The starting design was a 67-residue minibinder that laid two helices against a thioredoxin family protein from Bacteroidota.

Target sequence: MLKFILPLFVLLCTLNNSLQAQSWSTDFEAAKAQASEEKKAILLVFQGSDWCVPCIKLHKEVWETPDFEQFSKAHLVPVKVDFPQRKKNALSTEQIAHNESLAENYNPQGVFPFVVITNASGKVLGETGYKNINVTAYLDHLNSFIQ

Starting binder: QRLYRRFMLRAILQQLRYYVEEMKKLKKLKKEGNKEEEEKARRELRQMRRMLREMLEQYLYYLRRQQ

The two are predicted to dock like this:
Amino acid sequence: MLKFILPLFVLLCTLNNSLQAQSWSTDFEAAKAQASEEKKAILLVFQGSDWCVPCIKLHKEVWETPDFEQFSKAHLVPVKVDFPQRKKNALSTEQIAHNESLAENYNPQGVFPFVVITNASGKVLGETGYKNINVTAYLDHLNSFIQ
Amino acid sequence: QRLYRRFMLRAILQQLRYYVEEMKKLKKLKKEGNKEEEEKARRELRQMRRMLREMLEQYLYYLRRQQ
């Protein structure tokens, strides 16, 4: 009885793990390696997750959608570059330094939200921000930088 | 931390511009009489004011520590 339940449970757990949704990276060097291997572009999103209302809107209207998930799995390695202000959301010193270095290179004007698409080597292909348009139109806009 | 301070004032000013645009949107929604959209805009404006206040307080706190 128990010996048949345990193998089935392990099999179900492994299947569930293989079906996990795509997660956002916080490491640009790892993202470049992945983008090179998978022949994808990199999406850099500069945001203030606990203070920037248009960043929060962009997240809900685009990044959380199934349409974006499908588009991103096919074309992108997504990287979040966050600058939270609340103490409870503080990033490690190392992550802060990483995000600041990215901002110096890719967001020198300090625009929030700021969206950058690069190739696998980190060369900029396009830049954009929040747009009050439907998700299909927003993804077409992103795709225009890749094609 | 040095880059954080450099961005903070610019970020505050940018969020203030977004706040002004949302106020204009609320004024338009009031004229249109759509009560549901008007209330949604009011909730967003309240959220923006809370976030702006916190940003300003934190920025002023950091300015005091520089002296």
């Amino acid at each position: 009885m128990l010996k048949f339940i345990l193998p089935l449970f392990v099999l179900l757990c492994t299947l569930n793990n293989s079906l996990q949704a795509q997660s956002w990276s916080t490491d640009f060097e790892a993202a470049k390696a992945q983008a090179s291997e998978e022949k994808k572009a990199i999406l850099l999103v500069f945001q203030g997750s606990d203070w920037c209302v248009p960043c929060i809107k962009l997240h809900k209207e685009v990044w959380e959608t199934p349409d974006f998930e499908q588009f991103s799995k096919a074309h992108l390695v997504p990287v979040k570059v966050d600058f939270p202000q609340r103490k409870k959301n503080a990033l490690s010193t190392e992550q802060i330094a990483h995000n600041e270095s990215l901002a110096e290179n890719y967001n020198p004007q300090g625009v929030f939200p700021f969206v950058v698409i690069t190739n696998a080597s980190g060369k900029v292909l396009g830049e954009t921000g929040y747009k009050n348009i439907n998700v299909t139109a927003y993804l077409d806009h992103l795709n225009s930088f890749i094609q | 931390q040095r880059l954080y301070r450099r961005f903070m004032l610019r970020a505050i000013l940018q969020q203030l511009r977004y706040y002004v645009e949302e106020m204009k949107k609320l004024k338009k929604l009031k004229k249109e009489g759509n009560k549901e959209e008007e209330e949604k805009a009011r909730r967003e404006l309240r959220q923006m004011r809370r976030m702006l206040r916190e940003m300003l307080e934190q920025y002023l706190y950091y300015l005091r520590r520089q002296q």

Its first helix ran from the target's Glu104, past the Gln109 to Phe112 loop, to Trp51, Cys52, Pro54 and Lys57. Its second helix covered the target's Trp51, Val53 and Ile56 and reached Gln85 and Arg86. Nothing here comes from a binding experiment; all structures and effects were computed. Each mutant was built on and compared with the best design so far, called the reference.

The first mutation was Leu3Lys, at a leucine that lay against the target's Glu100 and Glu104. The mutant was a better predicted binder and became the reference. Lys3 formed a salt bridge with target Glu104, so a positive charge probably suited this acidic patch better than a hydrocarbon side chain.

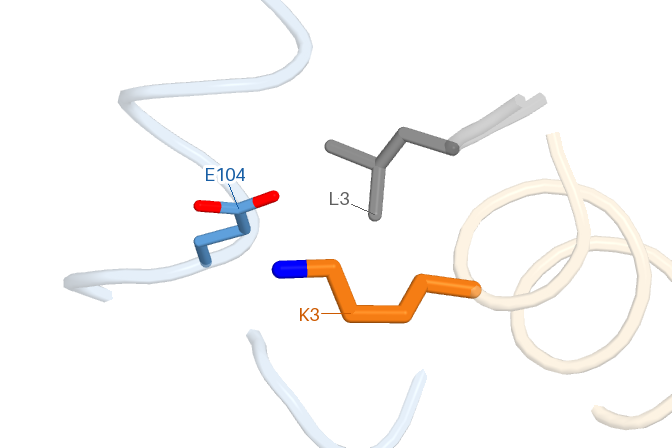
Leu3Lys beside target Glu104, with the old binder laid onto the new pose, the old side chain gray, the new one orange and target residues blue. Throughout, dashed lines are the polar contacts of just the one model drawn; the text follows the consensus of the predictions, so the two can differ.

Gln15Glu was paired with Glu44Gln. Gln15 had touched the target's Trp51 and Cys52 and hydrogen-bonded to its Phe112 backbone, while Glu44 had a salt bridge with target Lys57. The pair was predicted to be strongly deleterious, and no reliable binding mode emerged. Either a charge at position 15 or the missing salt bridge could have been responsible.

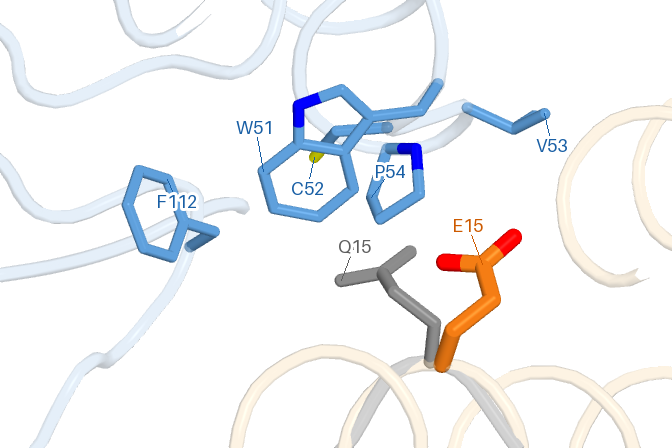
Gln15Glu laid onto the earlier design's pose, near target Trp51, Cys52 and Phe112.

Gln15Glu was then combined with Glu44Asp, which shortened the partner of target Lys57 but kept its charge. This mutant was a far poorer predicted binder, also without a dependable pose. Suspicion fell on the shared Glu15, which cannot donate a hydrogen bond to a backbone carbonyl as glutamine can.

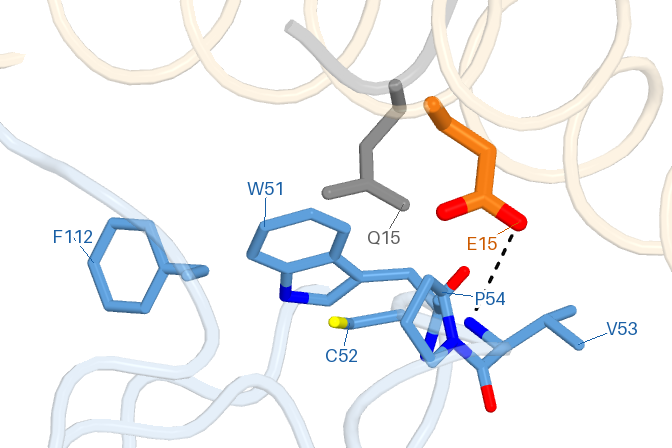
Gln15Glu among target Trp51, Cys52, Val53 and Phe112.

Phe7Asn and Met8Ile came next. Phe7 had nestled among the target's Phe83, Ala103, Gly110 and Phe112, and Met8 against its Trp51 and Gln85. Together they were predicted to be severely deleterious, leaving the binder's placement uncertain. A small polar asparagine would plausibly fill that aromatic pocket badly, though Ile8 may have contributed.

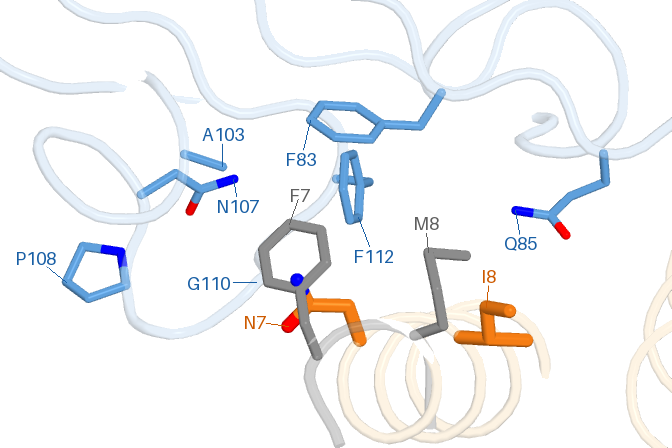
Phe7Asn and Met8Ile with target Phe83, Gln85 and Phe112.

Phe7Leu with Gln15Met changed the same pocket residue and the glutamine beside target Trp51 and Cys52. The result was a much poorer predicted binder with no trustworthy pose. Hydrophobicity alone apparently fell short at one or both sites: leucine lacks the ring, and methionine the amide.

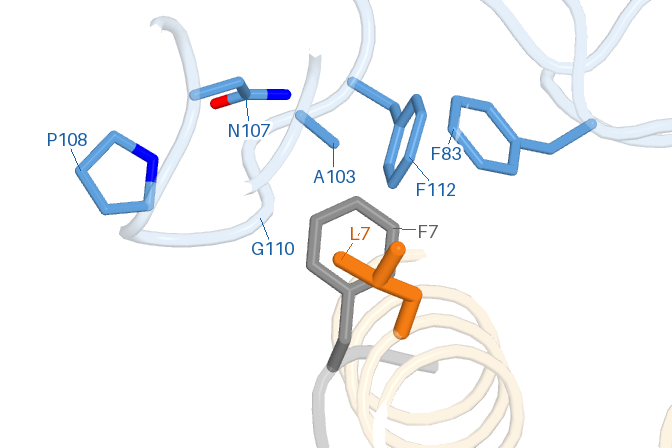
Phe7Leu with target Phe83, Ala103, Gly110 and Phe112.

Gln14Val and Tyr18Asp replaced a glutamine that touched target Val111 and bonded to the Phe112 backbone, and a tyrosine resting on target Pro54. The prediction was strongly deleterious, with no convincing complex. Valine has no side-chain hydrogen bonds to offer and aspartate covers proline poorly, so either could explain it.

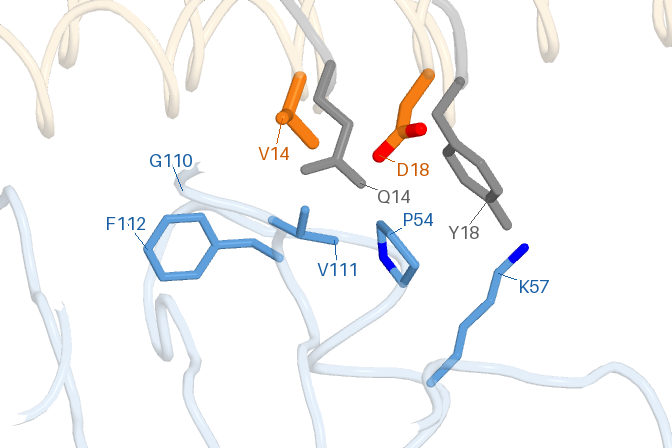
Gln14Val and Tyr18Asp near target Pro54, Val111 and Phe112.

Glu44Asp returned alongside Met48Thr, at residues contacting the target's Lys57 and Val53, respectively. This combination was predicted to be beneficial and became the reference. Asp44 kept the salt bridge, while Thr48 only grazed target Val53. Binder Gln14 and Gln15 gained hydrogen bonds to the target's Gly110 and Val53 backbone, and Tyr18 reached that valine, so the smaller residues may have let the first helix settle differently. Tolerance of Asp44 also strengthened the case against Glu15.

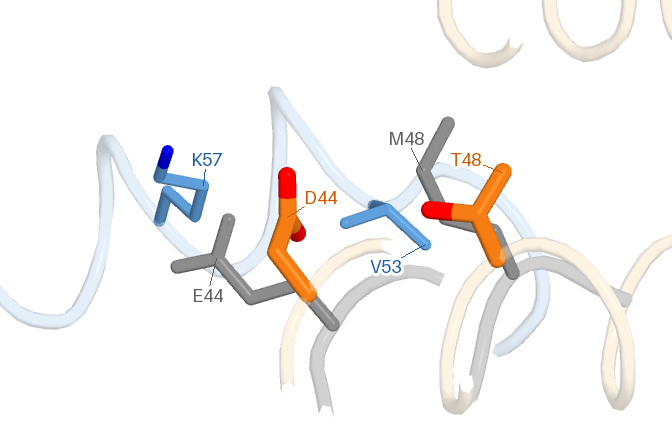
Glu44Asp and Met48Thr facing target Val53 and Lys57.

Arg10Lys and Met55Gln altered an arginine brushing the target's Pro108 to Gly110 and a methionine on its Trp51. The mutant was a poorer predicted binder. Gln55 stayed on the tryptophan and bonded to target Gln85, but Lys10 made no lasting contact, and the newly gained backbone bonds of binder Gln14 and Gln15 disappeared. Those losses may have outweighed the additions.

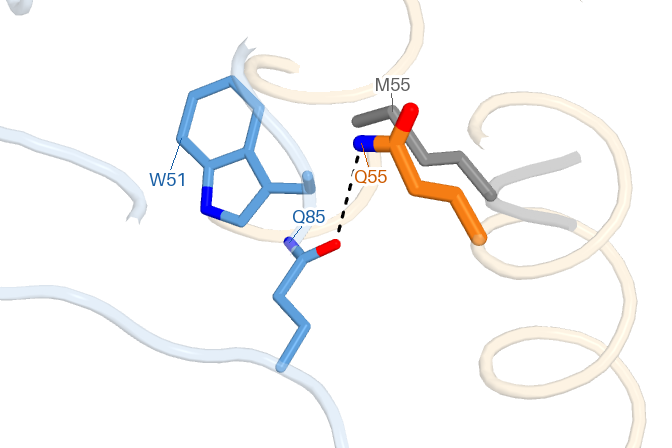
Met55Gln beside target Trp51 and Gln85.

Arg10His, Gln14Gly and Gln47Phe were introduced together. Arg10 had skimmed the target loop, Gln14 had bonded to its Gly110 and Phe112 backbone, and Gln47 had touched target Val53. The trio was predicted to be highly deleterious. His10 bonded to the target's Gln109 backbone and Phe47 met its Val53 and Ile56, but Gly14 held nothing. Glycine, which also destabilizes helices, was the likeliest cause.

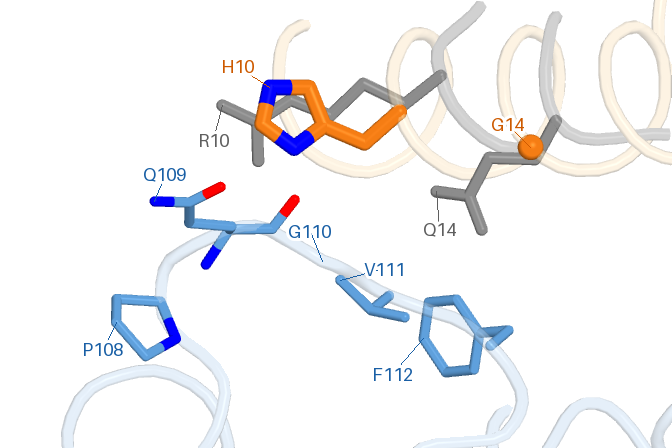
Arg10His and Gln14Gly along the target loop from Pro108 to Phe112.

Lys25Phe, Met51Leu and Glu54Ile removed a like charge near target Lys57, a methionine on target Trp51 and Ile56, and a salt bridge to target Arg86. A poorer predicted binder resulted. Phe25 and Ile54 scarcely reached the target's Asn132 and Arg86, respectively, and Leu51 kept only the tryptophan. The branched replacements may have lacked reach.

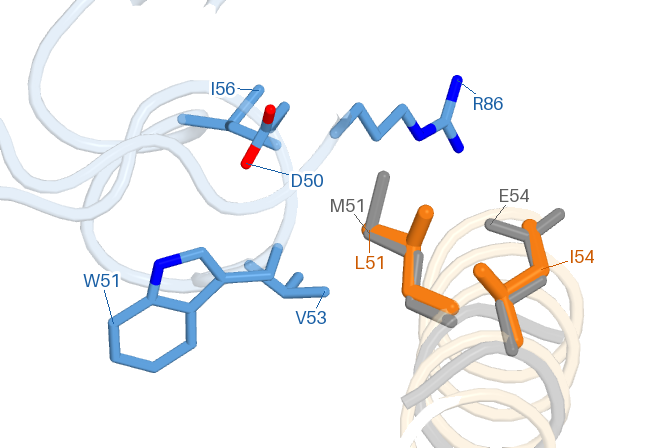
Met51Leu and Glu54Ile near target Trp51, Ile56 and Arg86.

Gln14Asn and Gln15Asn shortened the two amides that bonded to the target backbone, at Gly110 and Phe112 and at Val53, respectively. The change was predicted to be roughly neutral, and the reference stayed. Asn14 still bonded to the target's Phe112 backbone, and Asn15 to that of Trp51 and Val53, suggesting that the amide mattered more than its exact length.

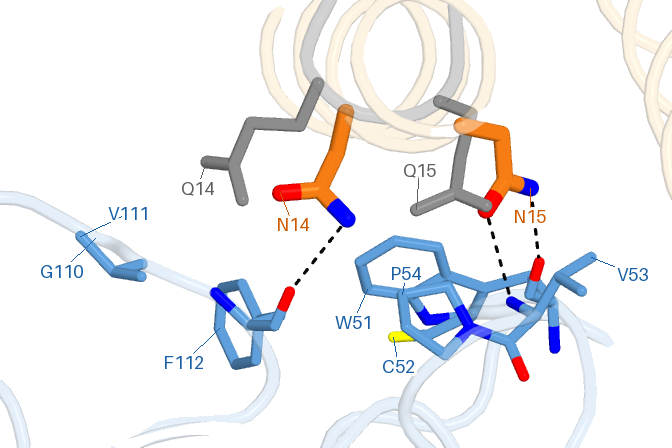
Gln14Asn and Gln15Asn with target Trp51, Val53 and Phe112.

Met8Asn, Gln14Val and Tyr18Ser changed a contact with target Gln85, the amide facing the target loop, and a tyrosine that now covered target Val53 and Pro54 and bonded to Lys57. This was a far poorer predicted binder that could not be placed reliably. As before, the amide at 14 and the ring at 18 went together, so their effects could not be separated.

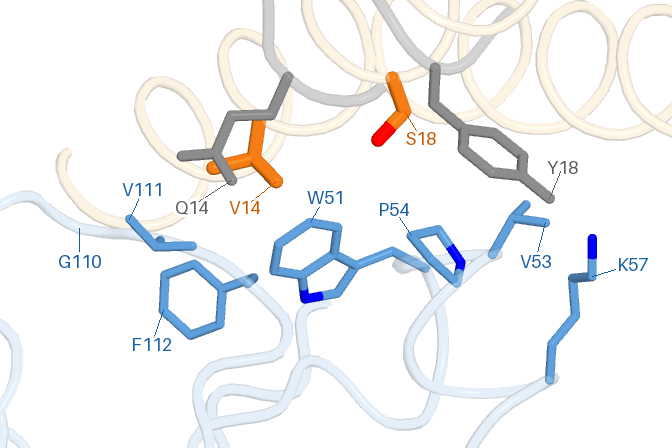
Gln14Val and Tyr18Ser near target Val53, Pro54, Lys57 and Phe112.

Gln15Tyr and Gln47Phe put aromatic rings in place of glutamines touching the target's Trp51 and Cys52, and its Val53. They were predicted to be strongly deleterious, and no credible pose remained. Phe47 had been accommodated in an earlier complex, which pointed to crowding by Tyr15.

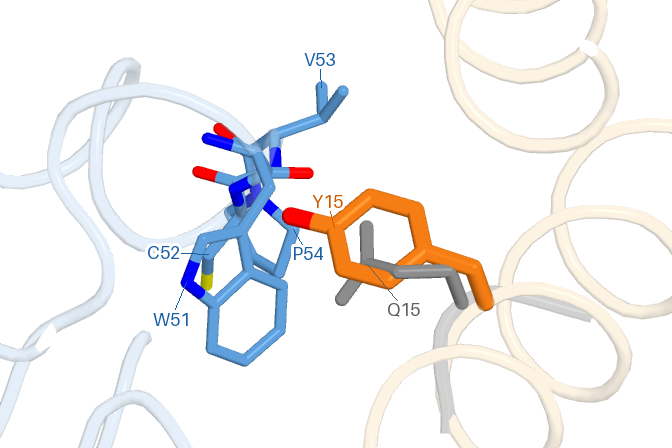
Gln15Tyr laid onto the earlier design's pose, by target Trp51, Cys52, Val53 and Pro54.

Gln1Ser and Met51Tyr changed a terminal residue with no stable contact and the methionine on target Trp51 and Ile56. The mutant was a better predicted binder and took over as reference. Ser1 remained free, whereas Tyr51 spread across the target's Asp50, Trp51, Val53 and Ile56. That broader coverage was the probable source of the gain.

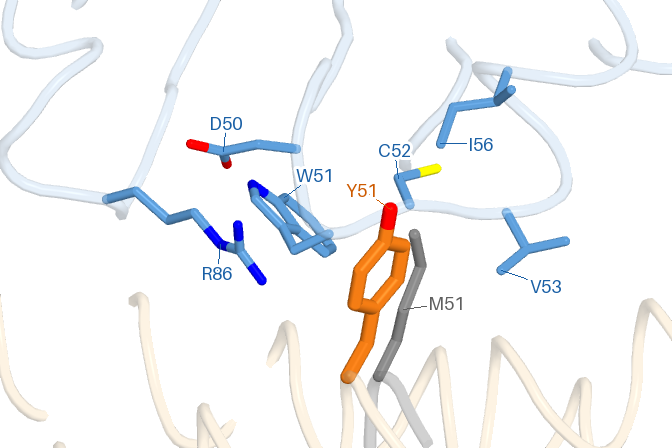
Met51Tyr against target Asp50, Trp51, Val53 and Ile56.

Lys3Glu and Ala11Ser targeted the salt bridge to target Glu104 and a small contact with target Trp51. The predicted effect was heavily deleterious. Ser11 still touched the tryptophan, but Glu3 lost hold of the target, and binder Arg10 lost a bond to the target's Gln109 backbone. Repulsion from the acidic patch seemed likely, although a hydroxyl at 11 may also have cost something.

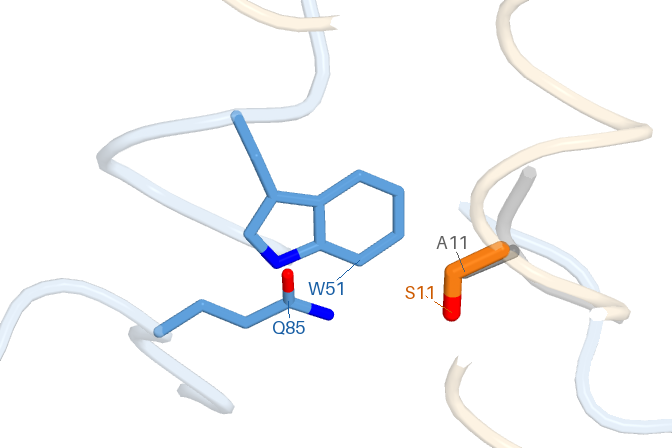
Ala11Ser beside target Trp51 and Gln85.

Arg17Glu, Tyr51Phe and Glu54Met changed an arginine without steady contacts, the newly added ring, and the partner of target Arg86. Together they gave a better predicted binder, the new reference. Glu17 stayed clear of the target, and Phe51 kept the tyrosine's contacts, so the hydroxyl looked dispensable. Met54 lay along target Arg86, and binder Met55 reached target Gln85. Flexible packing may have replaced the salt bridge, but no single mutation could be credited.

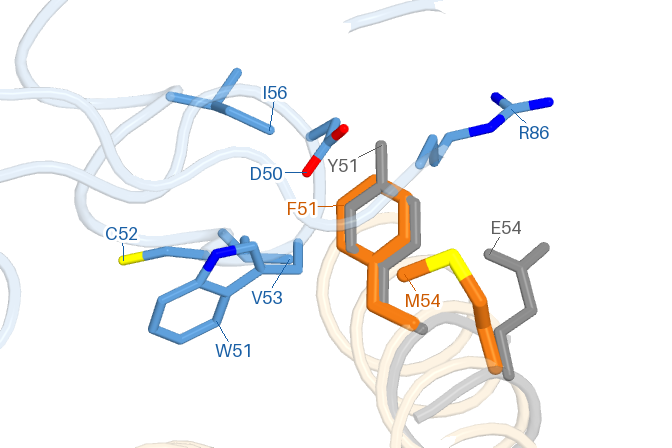
Tyr51Phe and Glu54Met with target Trp51, Val53, Ile56 and Arg86.

Asp44Trp and Gln58Asn replaced the acid paired with target Lys57 and shortened a glutamine bonded to the target's Gln85 backbone. The pair was predicted to be beneficial and was carried forward. Asn58 retained the bond, while Trp44 covered the target's Val53, Ile56, Lys57 and Lys60, whose long lysine stems offer nonpolar surface. Binder Glu22 and Tyr18 engaged target Lys57, probably making up for the lost acid.

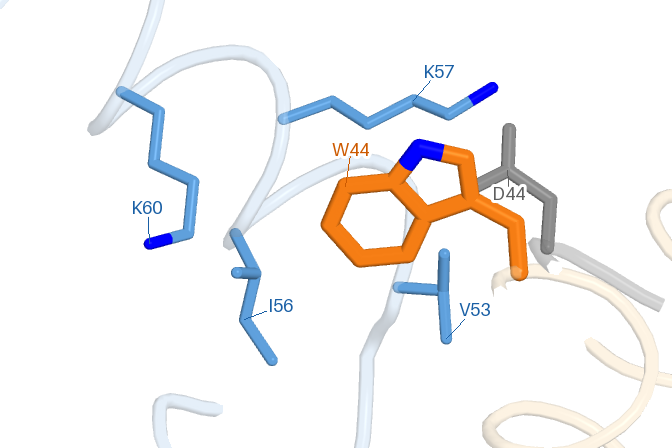
Asp44Trp against target Val53, Ile56, Lys57 and Lys60.

Arg10Tyr and Tyr18Asn changed an arginine now bonded to the target's Pro108 and Gln109 backbone and the ring over its Val53 and Pro54. The mutant was a much poorer predicted binder, with no well-defined pose. Both losses could have mattered, since every substitution at either position had appeared in a mutant that fared worse.

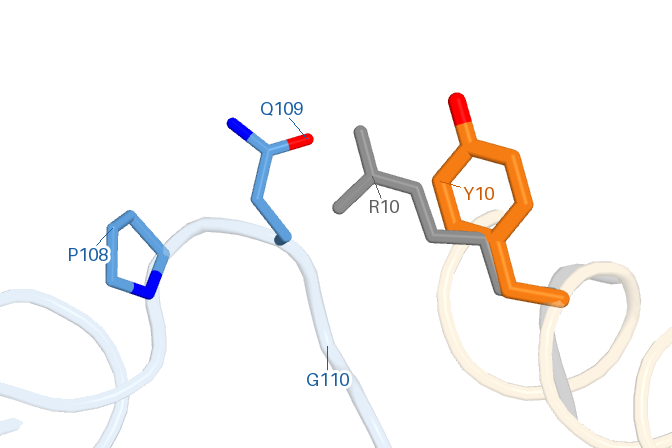
Arg10Tyr laid onto the earlier design's pose, near target Pro108, Gln109 and Gly110.

The best design overall was therefore the one that added Asp44Trp and Gln58Asn. It was a far better predicted binder than the start, with a confidently modelled interface, and differed from it by Gln1Ser, Leu3Lys, Arg17Glu, Glu44Trp, Met48Thr, Met51Phe, Glu54Met and Gln58Asn.

Final binder: SRKYRRFMLRAILQQLEYYVEEMKKLKKLKKEGNKEEEEKARRWLRQTRRFLRMMLENYLYYLRRQQ

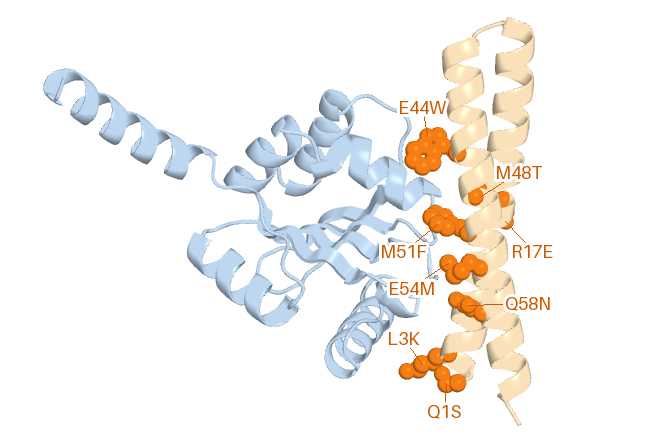
The final complex, with the target pale blue, the binder pale orange and side chains that differ from the start as orange spheres.

On the first helix, the predictions favored lysine at 3 against target Glu104, phenylalanine at 7 by target Phe83 and Phe112, and alanine at 11 on target Trp51. They also favored arginine at 10 and amides at 14 and 15 for the target's exposed backbone, with tyrosine at 18 over its Val53 and Pro54.

On the second helix, they favored broad nonpolar contact: tryptophan at 44 and an aromatic ring at 51 around the target's Trp51 to Lys60 stretch, methionines at 54 and 55 near its Gln85 and Arg86, and an amide at 58 for the Gln85 backbone. Because most mutations came in groups, these preferences were largely inferences. The changes to avoid, by the same predictions, were an acid at 3 or 15, a bulky ring at 15, loss of either amide at 14 and 15, and smaller replacements for the rings at 7 and 18.